User: The target is a ferrous iron transporter FeoA-like domain-containing protein: MSGPHEKKGTKMEQGQTMTLRDVPVGERARVKKLSGEGAVKRHIMDMGITKGVEVFVRKVAPLGDPLEVTVRGYELSLRKSEAENVLVERIA

The starting binder is an antibody Fv: VH: QVQLQESGAGLVKPSETLSLTCGVAGGSVGSGIWSWIRQPPGKGLEWIGDINGILGTIYNPSLKSRVTISVDTSKSQFSLKLSSVTAADTAVYYCARNSNLEIETGVILYWGQGTLVTVSS VL: DIQMTQSPSILSASVGDRVTITCRASQSVYSQLAWYQQKPGKAPTLVIYDASTLASGVPSRFSGTESGTEFTLTISSLQPDDFATYYCQQYDSSSFTFGQGTKLEIK

Modelled complex:
Amino acid sequence: MSGPHEKKGTKMEQGQTMTLRDVPVGERARVKKLSGEGAVKRHIMDMGITKGVEVFVRKVAPLGDPLEVTVRGYELSLRKSEAENVLVERIA
Amino acid sequence: QVQLQESGAGLVKPSETLSLTCGVAGGSVGSGIWSWIRQPPGKGLEWIGDINGILGTIYNPSLKSRVTISVDTSKSQFSLKLSSVTAADTAVYYCARNSNLEIETGVILYWGQGTLVTVSS
Amino acid sequence: DIQMTQSPSILSASVGDRVTITCRASQSVYSQLAWYQQKPGKAPTLVIYDASTLASGVPSRFSGTESGTEFTLTISSLQPDDFATYYCQQYDSSSFTFGQGTKLEIK
Repeated sequence: MSGPHEKKGTKMEQGQTMTLRDVPVGERARVKKLSGEGAVKRHIMDMGITKGVEVFVRKVAPLGDPLEVTVRGYELSLRKSEAENVLVERIA
Repeated sequence: QVQLQESGAGLVKPSETLSLTCGVAGGSVGSGIWSWIRQPPGKGLEWIGDINGILGTIYNPSLKSRVTISVDTSKSQFSLKLSSVTAADTAVYYCARNSNLEIETGVILYWGQGTLVTVSS
Repeated sequence: DIQMTQSPSILSASVGDRVTITCRASQSVYSQLAWYQQKPGKAPTLVIYDASTLASGVPSRFSGTESGTEFTLTISSLQPDDFATYYCQQYDSSSFTFGQGTKLEIK
């Protein structure tokens, strides 16, 4: 059932839960939960990434990090290490 | 434990600029999302806009052409300017903070006391 | 902008009554809905967030529900301290909007 050790080929299905790190470019997701320690969680929330918020993954930098996302009208860059603390669900 | 205090002139002449400052204690104004909200006497609440000290501002579209919100991290303050005021801008003005680790949502949790600004000739 | 429409505008009730205030959003706000209580001369205080979660220190007689774009605030047994104006507010879009308010007054 598992593919190659790279994540290529995993499609985002409707209602699938994943981290923001794994959301494909051009897709939207809605935040379900934040994980991580207080300082990391505070930083994520201070950028407006809170439960129920829609996040759009606009692009990824050429080296694969950071992600460029849109949240509440803000365009911001998010490191993959930050994005892995954001549990999301795909929006159909 | 964030504490917010509005200050500024309570009387502004028509066509002039309304200017308020919110002093912030118990947190860093350079992080987080900070809001201005107003309430005309006897009427409902209207969101004016937000500022994040790093990411910038979002304004209520109906006010956007007249509004500037800014942050001054050295003074632990954020400010509101509303240009070309009329009697319709008479209101109690509140500063506020949105996000909070405790509840993990963008809801407005911390409000200042509010300050009345009257626009009168 | 997402329009929030409250009803009724004024609600007269007696201590001990069960009261319900309704808020309707012009589009889905995905449970990003808060209820505030405001007493004269005071700033609003949070009652409910995420449509149905009680804020800290709020009595359990307060509850919130959602169905589609319709949200309700219910007070199961009205107390003297509950006479106030109530506002709903959506925080789903980049532009926050409030309902026009419901004044809950003593009959």

Where do they meet?

Expert: All structures and binding outcomes here are computed predictions, not assay measurements. HC and LC mark the binder's heavy and light chains, each numbered sequentially.

HC CDR-H1 and CDR-H3 face a target helix bearing Lys41, Arg42, Met45 and Asp46, and CDR-H3 also reaches target Lys51. CDR-H2 covers target Tyr74 and, with CDR-L3, surrounds target Arg72. LC Tyr30 and LC Asp92 meet target Arg30.

User: Is the HC D50N + LC D50S variant a stronger or weaker binder than the start?

Expert: Much weaker, by prediction. HC Asp50 in CDR-H2 forms a salt bridge with target Arg72, and LC Asp50 in CDR-L2 grazes target Lys51. The variant cannot be placed reliably, but removing negative charge beside these basic residues is a plausible cause. The start remains the parent sequence.

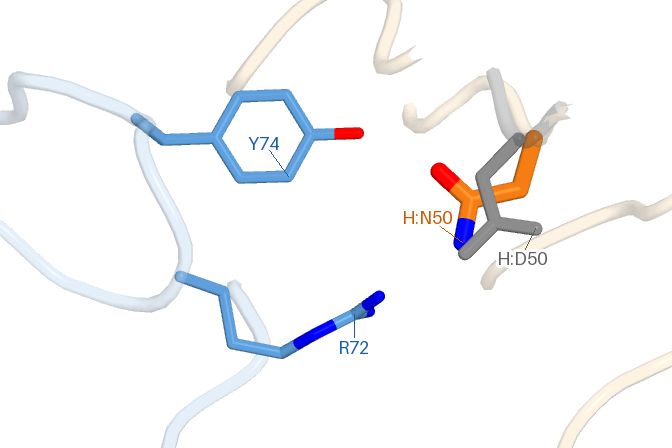
HC D50N, laid onto the earlier pose, with the old side chain gray, the new one orange, and target Arg72 and Tyr74 blue. Here and below, any dashes link polar atoms that lie close in one sampled model; the text goes by what most predictions agree on, which may be fewer bonds.

User: Any binding penalty from HC G53A + HC G106M?

Expert: None; it's a large predicted bonus. In CDR-H3, HC Gly106 only brushes target Thr50, while methionine also reaches lightly to Gly48 and Arg72. HC position 53 in CDR-H2 has no consistent contact either way. HC Asn100 gains a hydrogen bond to the target Met45 backbone and HC Leu101 settles against Met45 and Asp46, though HC Arg97 loses its salt bridge to Asp46. Replacing flexible glycines may steady the loops, but neither substitution can be credited alone. Both enter the parent sequence.

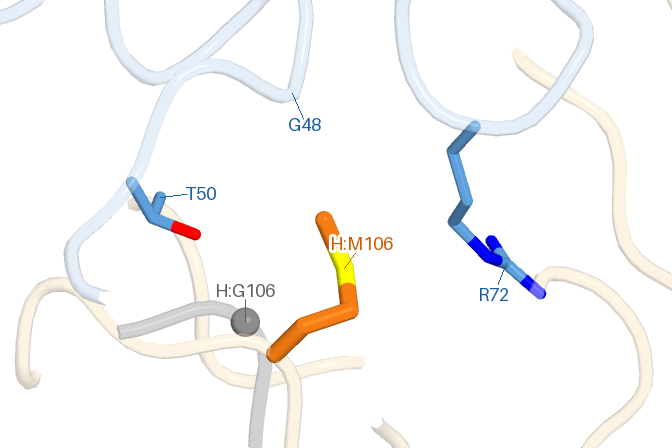
HC G106M with target Gly48, Thr50 and Arg72.

User: What's the likely effect of HC I33T + HC E104R?

Expert: Likely a large loss in binding. Arginine keeps HC Glu104's contact with target Met45 and its backbone hydrogen bond to Lys51, but turns a salt bridge with target Lys41 into a probably repulsive pairing of positive charges. In CDR-H1, threonine also loses HC Ile33's faint contacts with target Gly48 and Arg72.

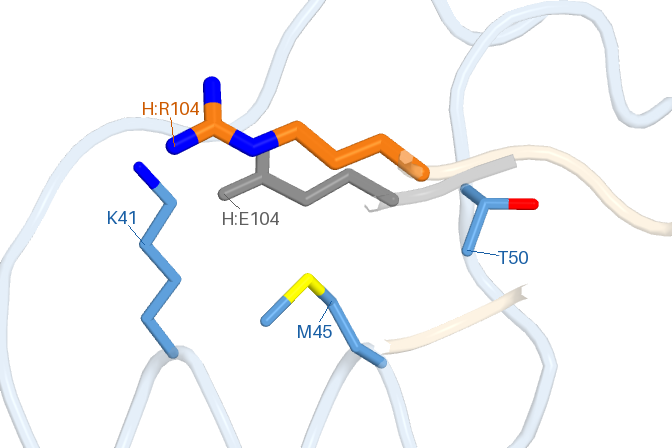
HC E104R with target Lys41, Met45 and Thr50.

User: Tell me whether HC L55F + LC Y30I improves affinity.

Expert: No, predicted affinity drops. HC Phe55 lies against target Met47, Tyr74 and Leu76 as leucine does, and LC Ile30 still meets target Arg30, so these contacts don't explain the loss. CDR-H3 does shift, trading contacts at target Met45 and Asp46 for others at Leu34, Lys41 and Lys51.

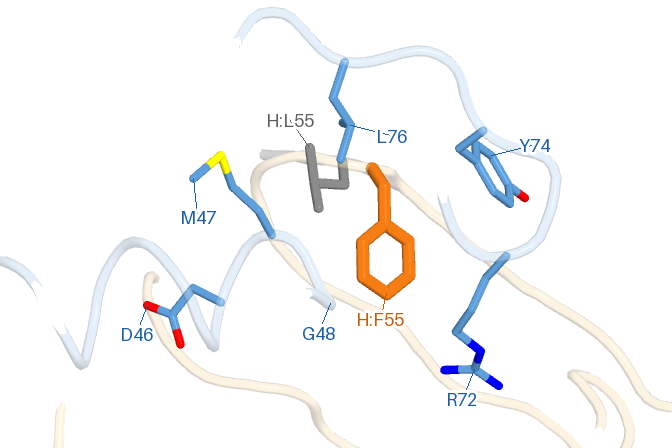
HC L55F, with the old binder laid onto the new pose, near target Met47, Tyr74 and Leu76.

User: Describe the change in predicted affinity resulting from LC Y30K + LC F96Y.

Expert: Predicted affinity falls sharply. LC Tyr30 rests against target Arg30; lysine does too, but brings a like charge that probably repels it. In CDR-L3, LC Tyr96 keeps phenylalanine's packing against target Arg72 and adds a hydrogen bond, which doesn't rescue the pair.

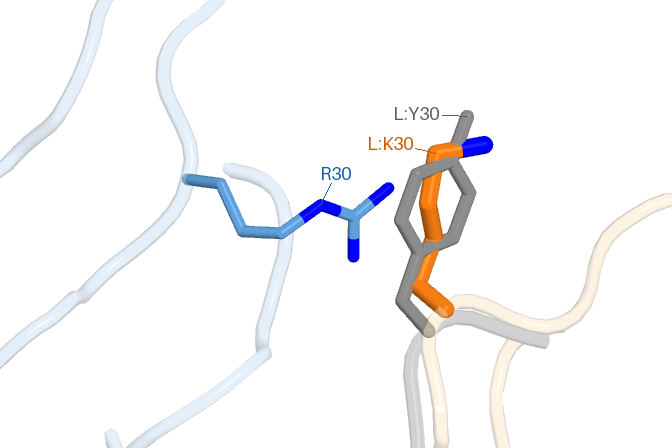
LC Y30K with target Arg30.

User: Is HC I33L + HC N100D stronger or weaker than the parent sequence?

Expert: Weaker, as modelled. HC Asp100 loses asparagine's hydrogen bond to the target Met45 backbone, perhaps because aspartate has no side-chain donor. HC Leu101 and HC Glu104 also lose their packing against Met45. HC position 33 stays marginal, with leucine grazing target Arg72 and Tyr74.

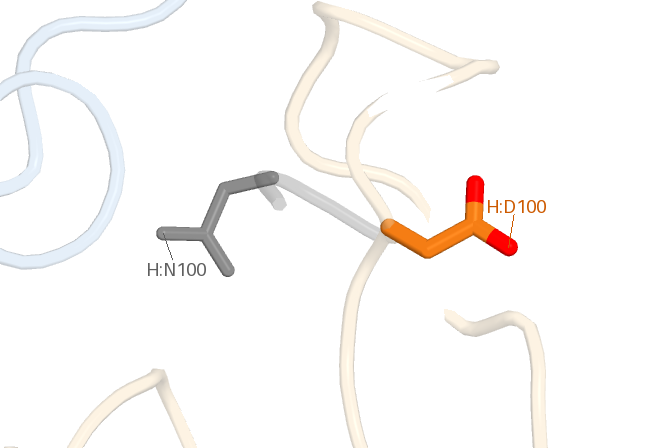
HC N100D, with the old binder laid onto the new pose and no target residue near enough to draw.

User: Any binding penalty from HC E104L + LC Y30W?

Expert: Yes, a predicted penalty. HC Leu104 keeps the backbone hydrogen bond and nestles against target Leu34, Met45, Thr50 and Lys51, but gives up the Lys41 salt bridge. LC Trp30 contacts target Arg30 as tyrosine does. Extra packing may not repay the lost charge pair, although the bulkier ring could also contribute.

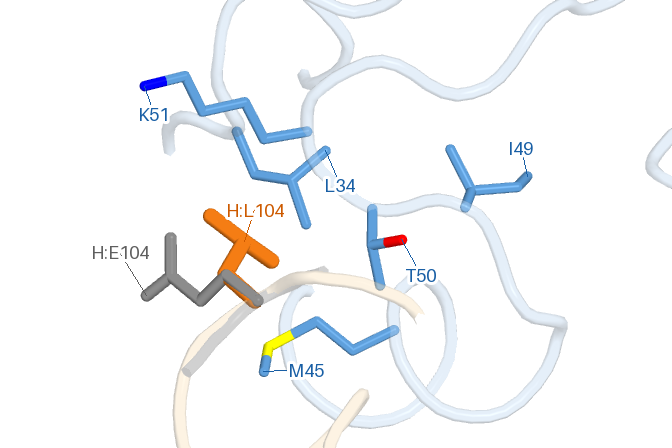
HC E104L, with the old binder laid onto the new pose, near target Leu34, Met45, Thr50 and Lys51.

User: What's the likely effect of HC G32N?

Expert: Likely a loss in binding. In the parent sequence, the backbone of HC Gly32 in CDR-H1 hydrogen-bonds to target Asp46. Asparagine hardly reaches that residue, and CDR-H3 loses contacts with target Met45 and Asp46. Glycine probably permits a close approach that this side chain hinders.

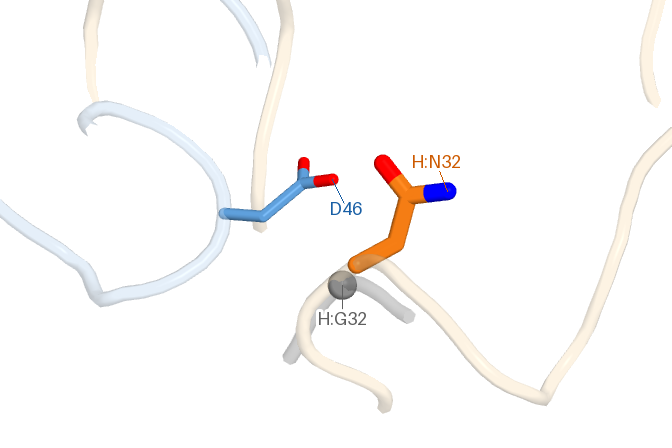
HC G32N with target Asp46.

User: Does LC Y30K alone improve affinity?

Expert: No, computed affinity drops. Lysine again replaces a neutral ring with a positive charge beside target Arg30, and HC contacts around target Asp46 rearrange. The loss is smaller than with LC F96Y included, suggesting that LC Tyr96 costs something in that pair despite its hydrogen bond.

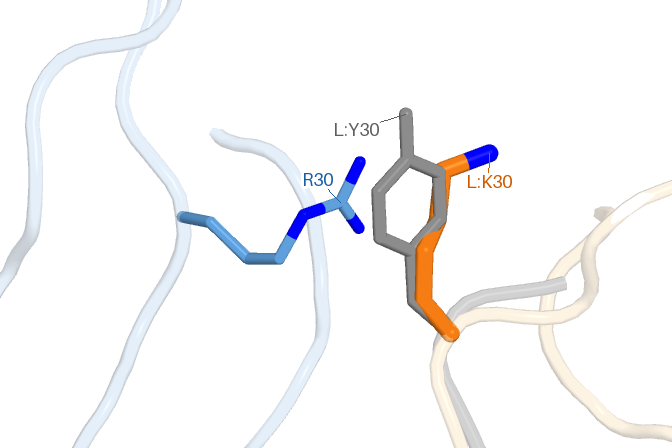
LC Y30K beside target Arg30.

User: Describe the change in predicted affinity from HC T105V + LC D92Y.

Expert: Predicted affinity holds about steady. In CDR-H3, HC Val105 packs against target Lys51, which threonine only skims. In CDR-L3, LC Tyr92 exchanges aspartate's salt bridge with target Arg30 for a hydrogen bond to target Glu54. The substitutions may both be neutral or may cancel. Neither is carried forward here.

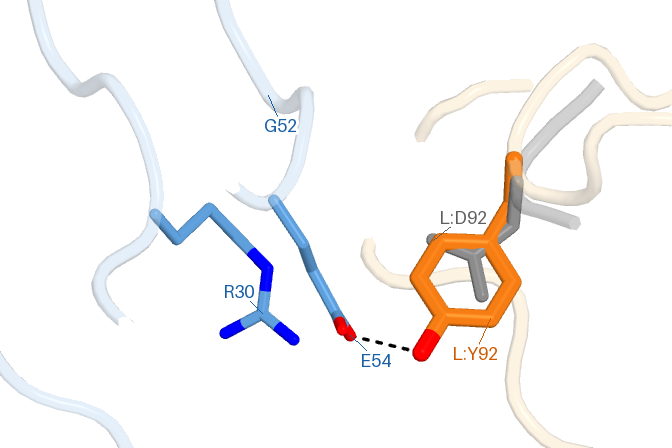
LC D92Y with target Arg30, Gly52 and Glu54.

User: Is the LC S94T + LC F96V variant stronger or weaker than the parent sequence?

Expert: Weaker, by prediction. Both original residues lie against target Arg72. LC Thr94 keeps that contact but loses serine's backbone hydrogen bond, and the smaller LC Val96 scarcely reaches the arginine. Together they appear to loosen the enclosure around it.

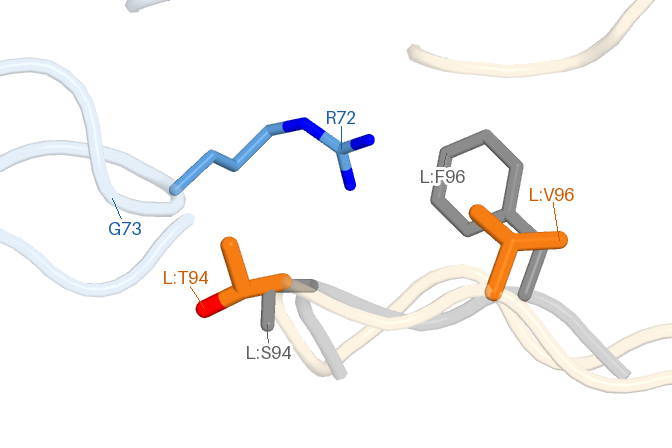
LC S94T + LC F96V with target Arg72 and Gly73.

User: Any binding penalty from HC E104I + LC Y30E?

Expert: Yes, a large predicted penalty. No trustworthy pose emerges, so the new contacts are unknown. Isoleucine cannot keep HC Glu104's salt bridge with target Lys41, and LC Glu30 removes the ring beside target Arg30. Any attraction between that glutamate and the arginine seems insufficient to compensate.

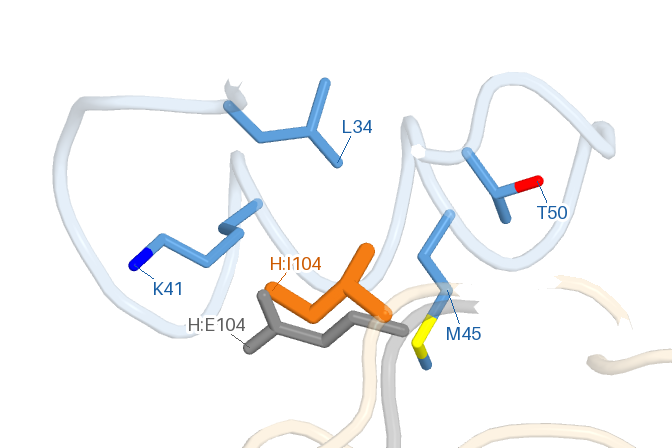
HC E104I with target Leu34, Lys41, Met45 and Thr50.

User: What's the likely effect of HC G32K + HC I51E?

Expert: Likely a large loss in binding, with no dependable pose to interpret. Lysine may crowd the spot where HC Gly32 bonds to target Asp46. HC Ile51 in CDR-H2 has no lasting target contact, so a charge there might instead disturb the antibody's own packing.

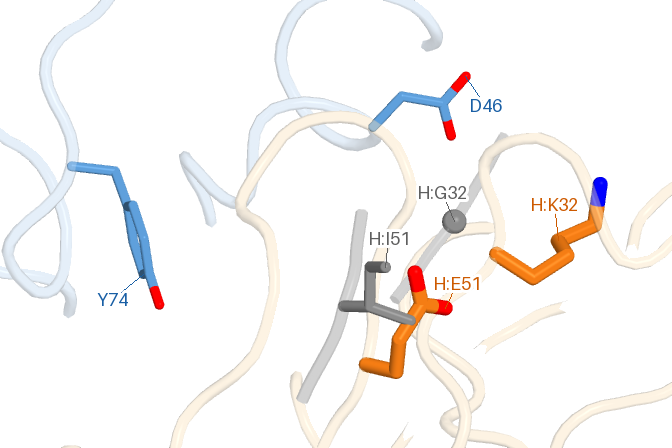
HC G32K + HC I51E with target Asp46 and Tyr74.

User: Tell me whether HC I33V + HC N100D improves affinity.

Expert: No, predicted affinity drops steeply. HC Asp100 again loses the hydrogen bond to target Met45, along with neighboring packing, and HC Val33 lacks even isoleucine's light contacts. This fares worse than HC I33L + HC N100D, suggesting that side-chain size matters at HC position 33, which also fits the threonine variant.

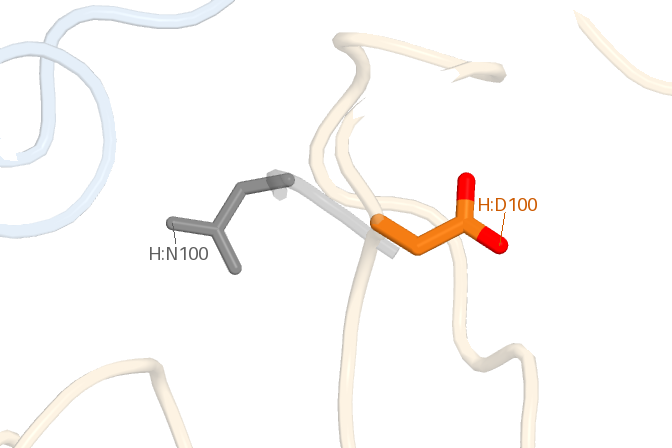
HC N100D, with the old binder overlaid on the new pose and no target residue close enough to show.

User: Describe the change in predicted affinity from HC I58N + HC T105V.

Expert: Predicted affinity rises. In CDR-H2, HC Ile58 simply packs against target Arg72 and Tyr74, whereas asparagine hydrogen-bonds to the Arg72 backbone and to Tyr74. HC Val105 again rests on target Lys51. Along the target helix, HC Ser31 and HC Arg97 engage Asp46, while HC Gly32 and HC Asn100 lose their hydrogen bonds. An amide plausibly suits the polar groups by Tyr74, but the valine may contribute too. Both join the parent sequence.

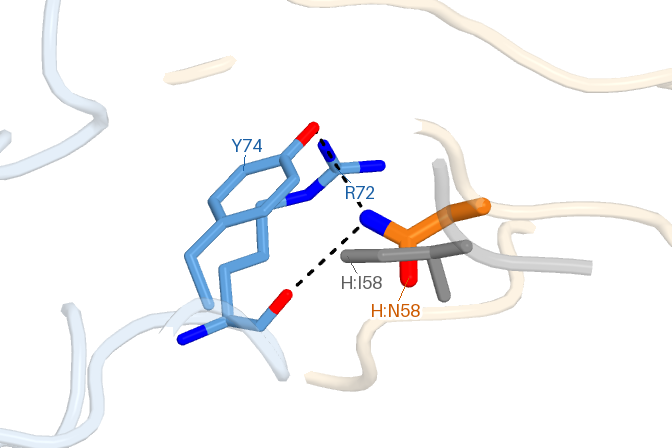
HC I58N with target Arg72 and Tyr74.

User: Is the HC G56L variant stronger or weaker than this parent sequence?

Expert: Stronger, as modelled. HC Gly56 in CDR-H2 only grazes target Tyr74, while leucine packs against it, probably burying more of the ring. HC Asn52 moves its hydrogen bonding from the target Asp46 backbone to the Met47 backbone and Tyr74, and HC Gly32 regains its bond to Asp46, though HC Leu55 no longer packs against Met47. This single substitution accounts for the gain and is carried forward.

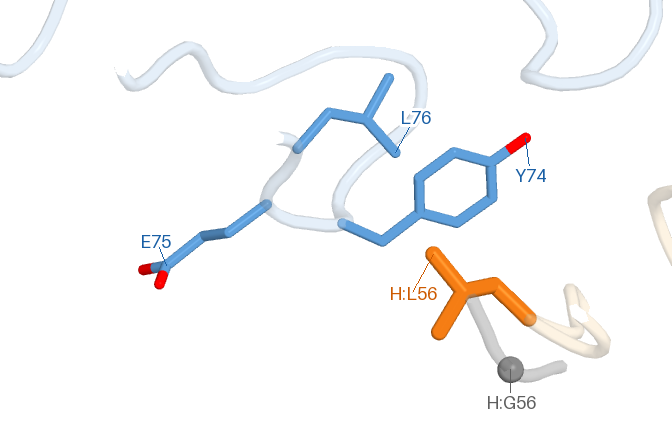
HC G56L with target Tyr74, Glu75 and Leu76.

User: Any binding penalty from HC L56G + LC D92Y?

Expert: Yes, a large predicted penalty. Restoring glycine removes the leucine packing against target Tyr74 and undoes the accompanying hydrogen-bond changes. LC Tyr92 again swaps the target Arg30 salt bridge for a bond to Glu54. The loss exceeds leucine's earlier gain, suggesting that LC D92Y has a cost here, one that HC T105V may have masked before.

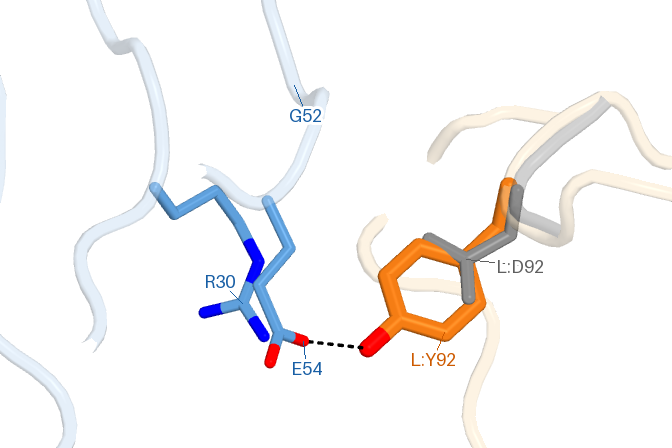
LC D92Y beside target Arg30, Gly52 and Glu54.

User: What's the likely effect of HC L56G + LC Q32L?

Expert: Likely a large loss in binding. Glycine again gives up the packing against target Tyr74. In CDR-L1, LC Leu32 still touches target Gly52 but cannot make glutamine's hydrogen bond to its backbone, which probably deepens the loss.

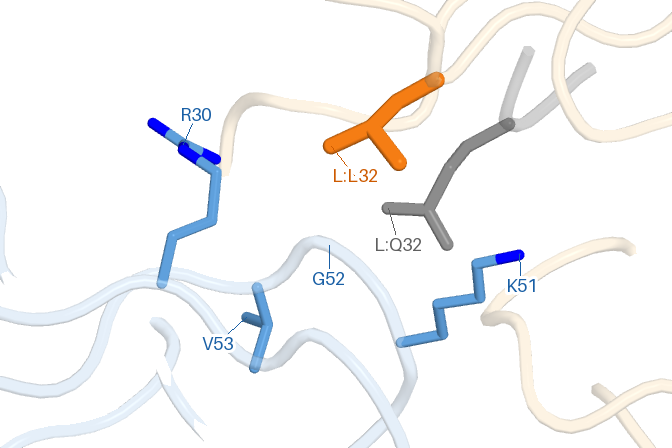
LC Q32L with target Arg30, Lys51, Gly52 and Val53.

User: Which variant ranks best overall?

Expert: The one carrying HC G53A + HC G56L + HC I58N + HC T105V + HC G106M, with LC unchanged. It is predicted to bind far better than the start, with a confidently modelled interface. Its sequence is: VH: QVQLQESGAGLVKPSETLSLTCGVAGGSVGSGIWSWIRQPPGKGLEWIGDINAILLTNYNPSLKSRVTISVDTSKSQFSLKLSSVTAADTAVYYCARNSNLEIEVMVILYWGQGTLVTVSS VL: DIQMTQSPSILSASVGDRVTITCRASQSVYSQLAWYQQKPGKAPTLVIYDASTLASGVPSRFSGTESGTEFTLTISSLQPDDFATYYCQQYDSSSFTFGQGTKLEIK

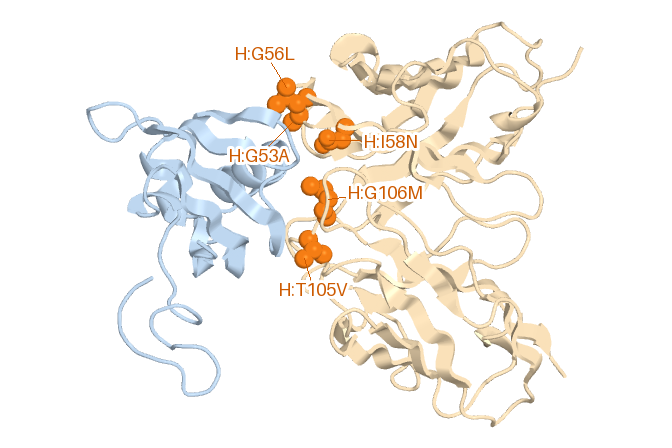
The final complex, with the target pale blue, the binder pale orange and side chains that differ from the start as orange spheres.

User: What does this target want from a binder?

Expert: The predictions favor acidic partners for its basic residues: HC Asp50 for target Arg72, HC Glu104 for Lys41, LC Asp50 for Lys51 and LC Asp92 for Arg30.

Around those pairs they favor nonpolar packing, with HC Leu56 against target Tyr74, HC Leu101 against Lys41 and Arg42, HC Val105 against Lys51, and HC Met106 against Gly48, Thr50 and Arg72. The rings of LC Tyr30 and LC Phe96 cover target Arg30 and Arg72, respectively.

They also favor amides that bond to the target backbone, at HC Asn52, HC Asn58 and LC Gln32, and small residues around target Asp46, at HC Ser31, HC Gly32 and HC Ala53.

The clearest things to avoid are lysine at LC position 30, added bulk at HC position 32 and glycine at HC position 56. With less certainty, because the substitutions come in pairs, the predictions also disfavor removing the acidic partners, shrinking HC Ile33 or LC Phe96, and replacing the amides of HC Asn100 or LC Gln32.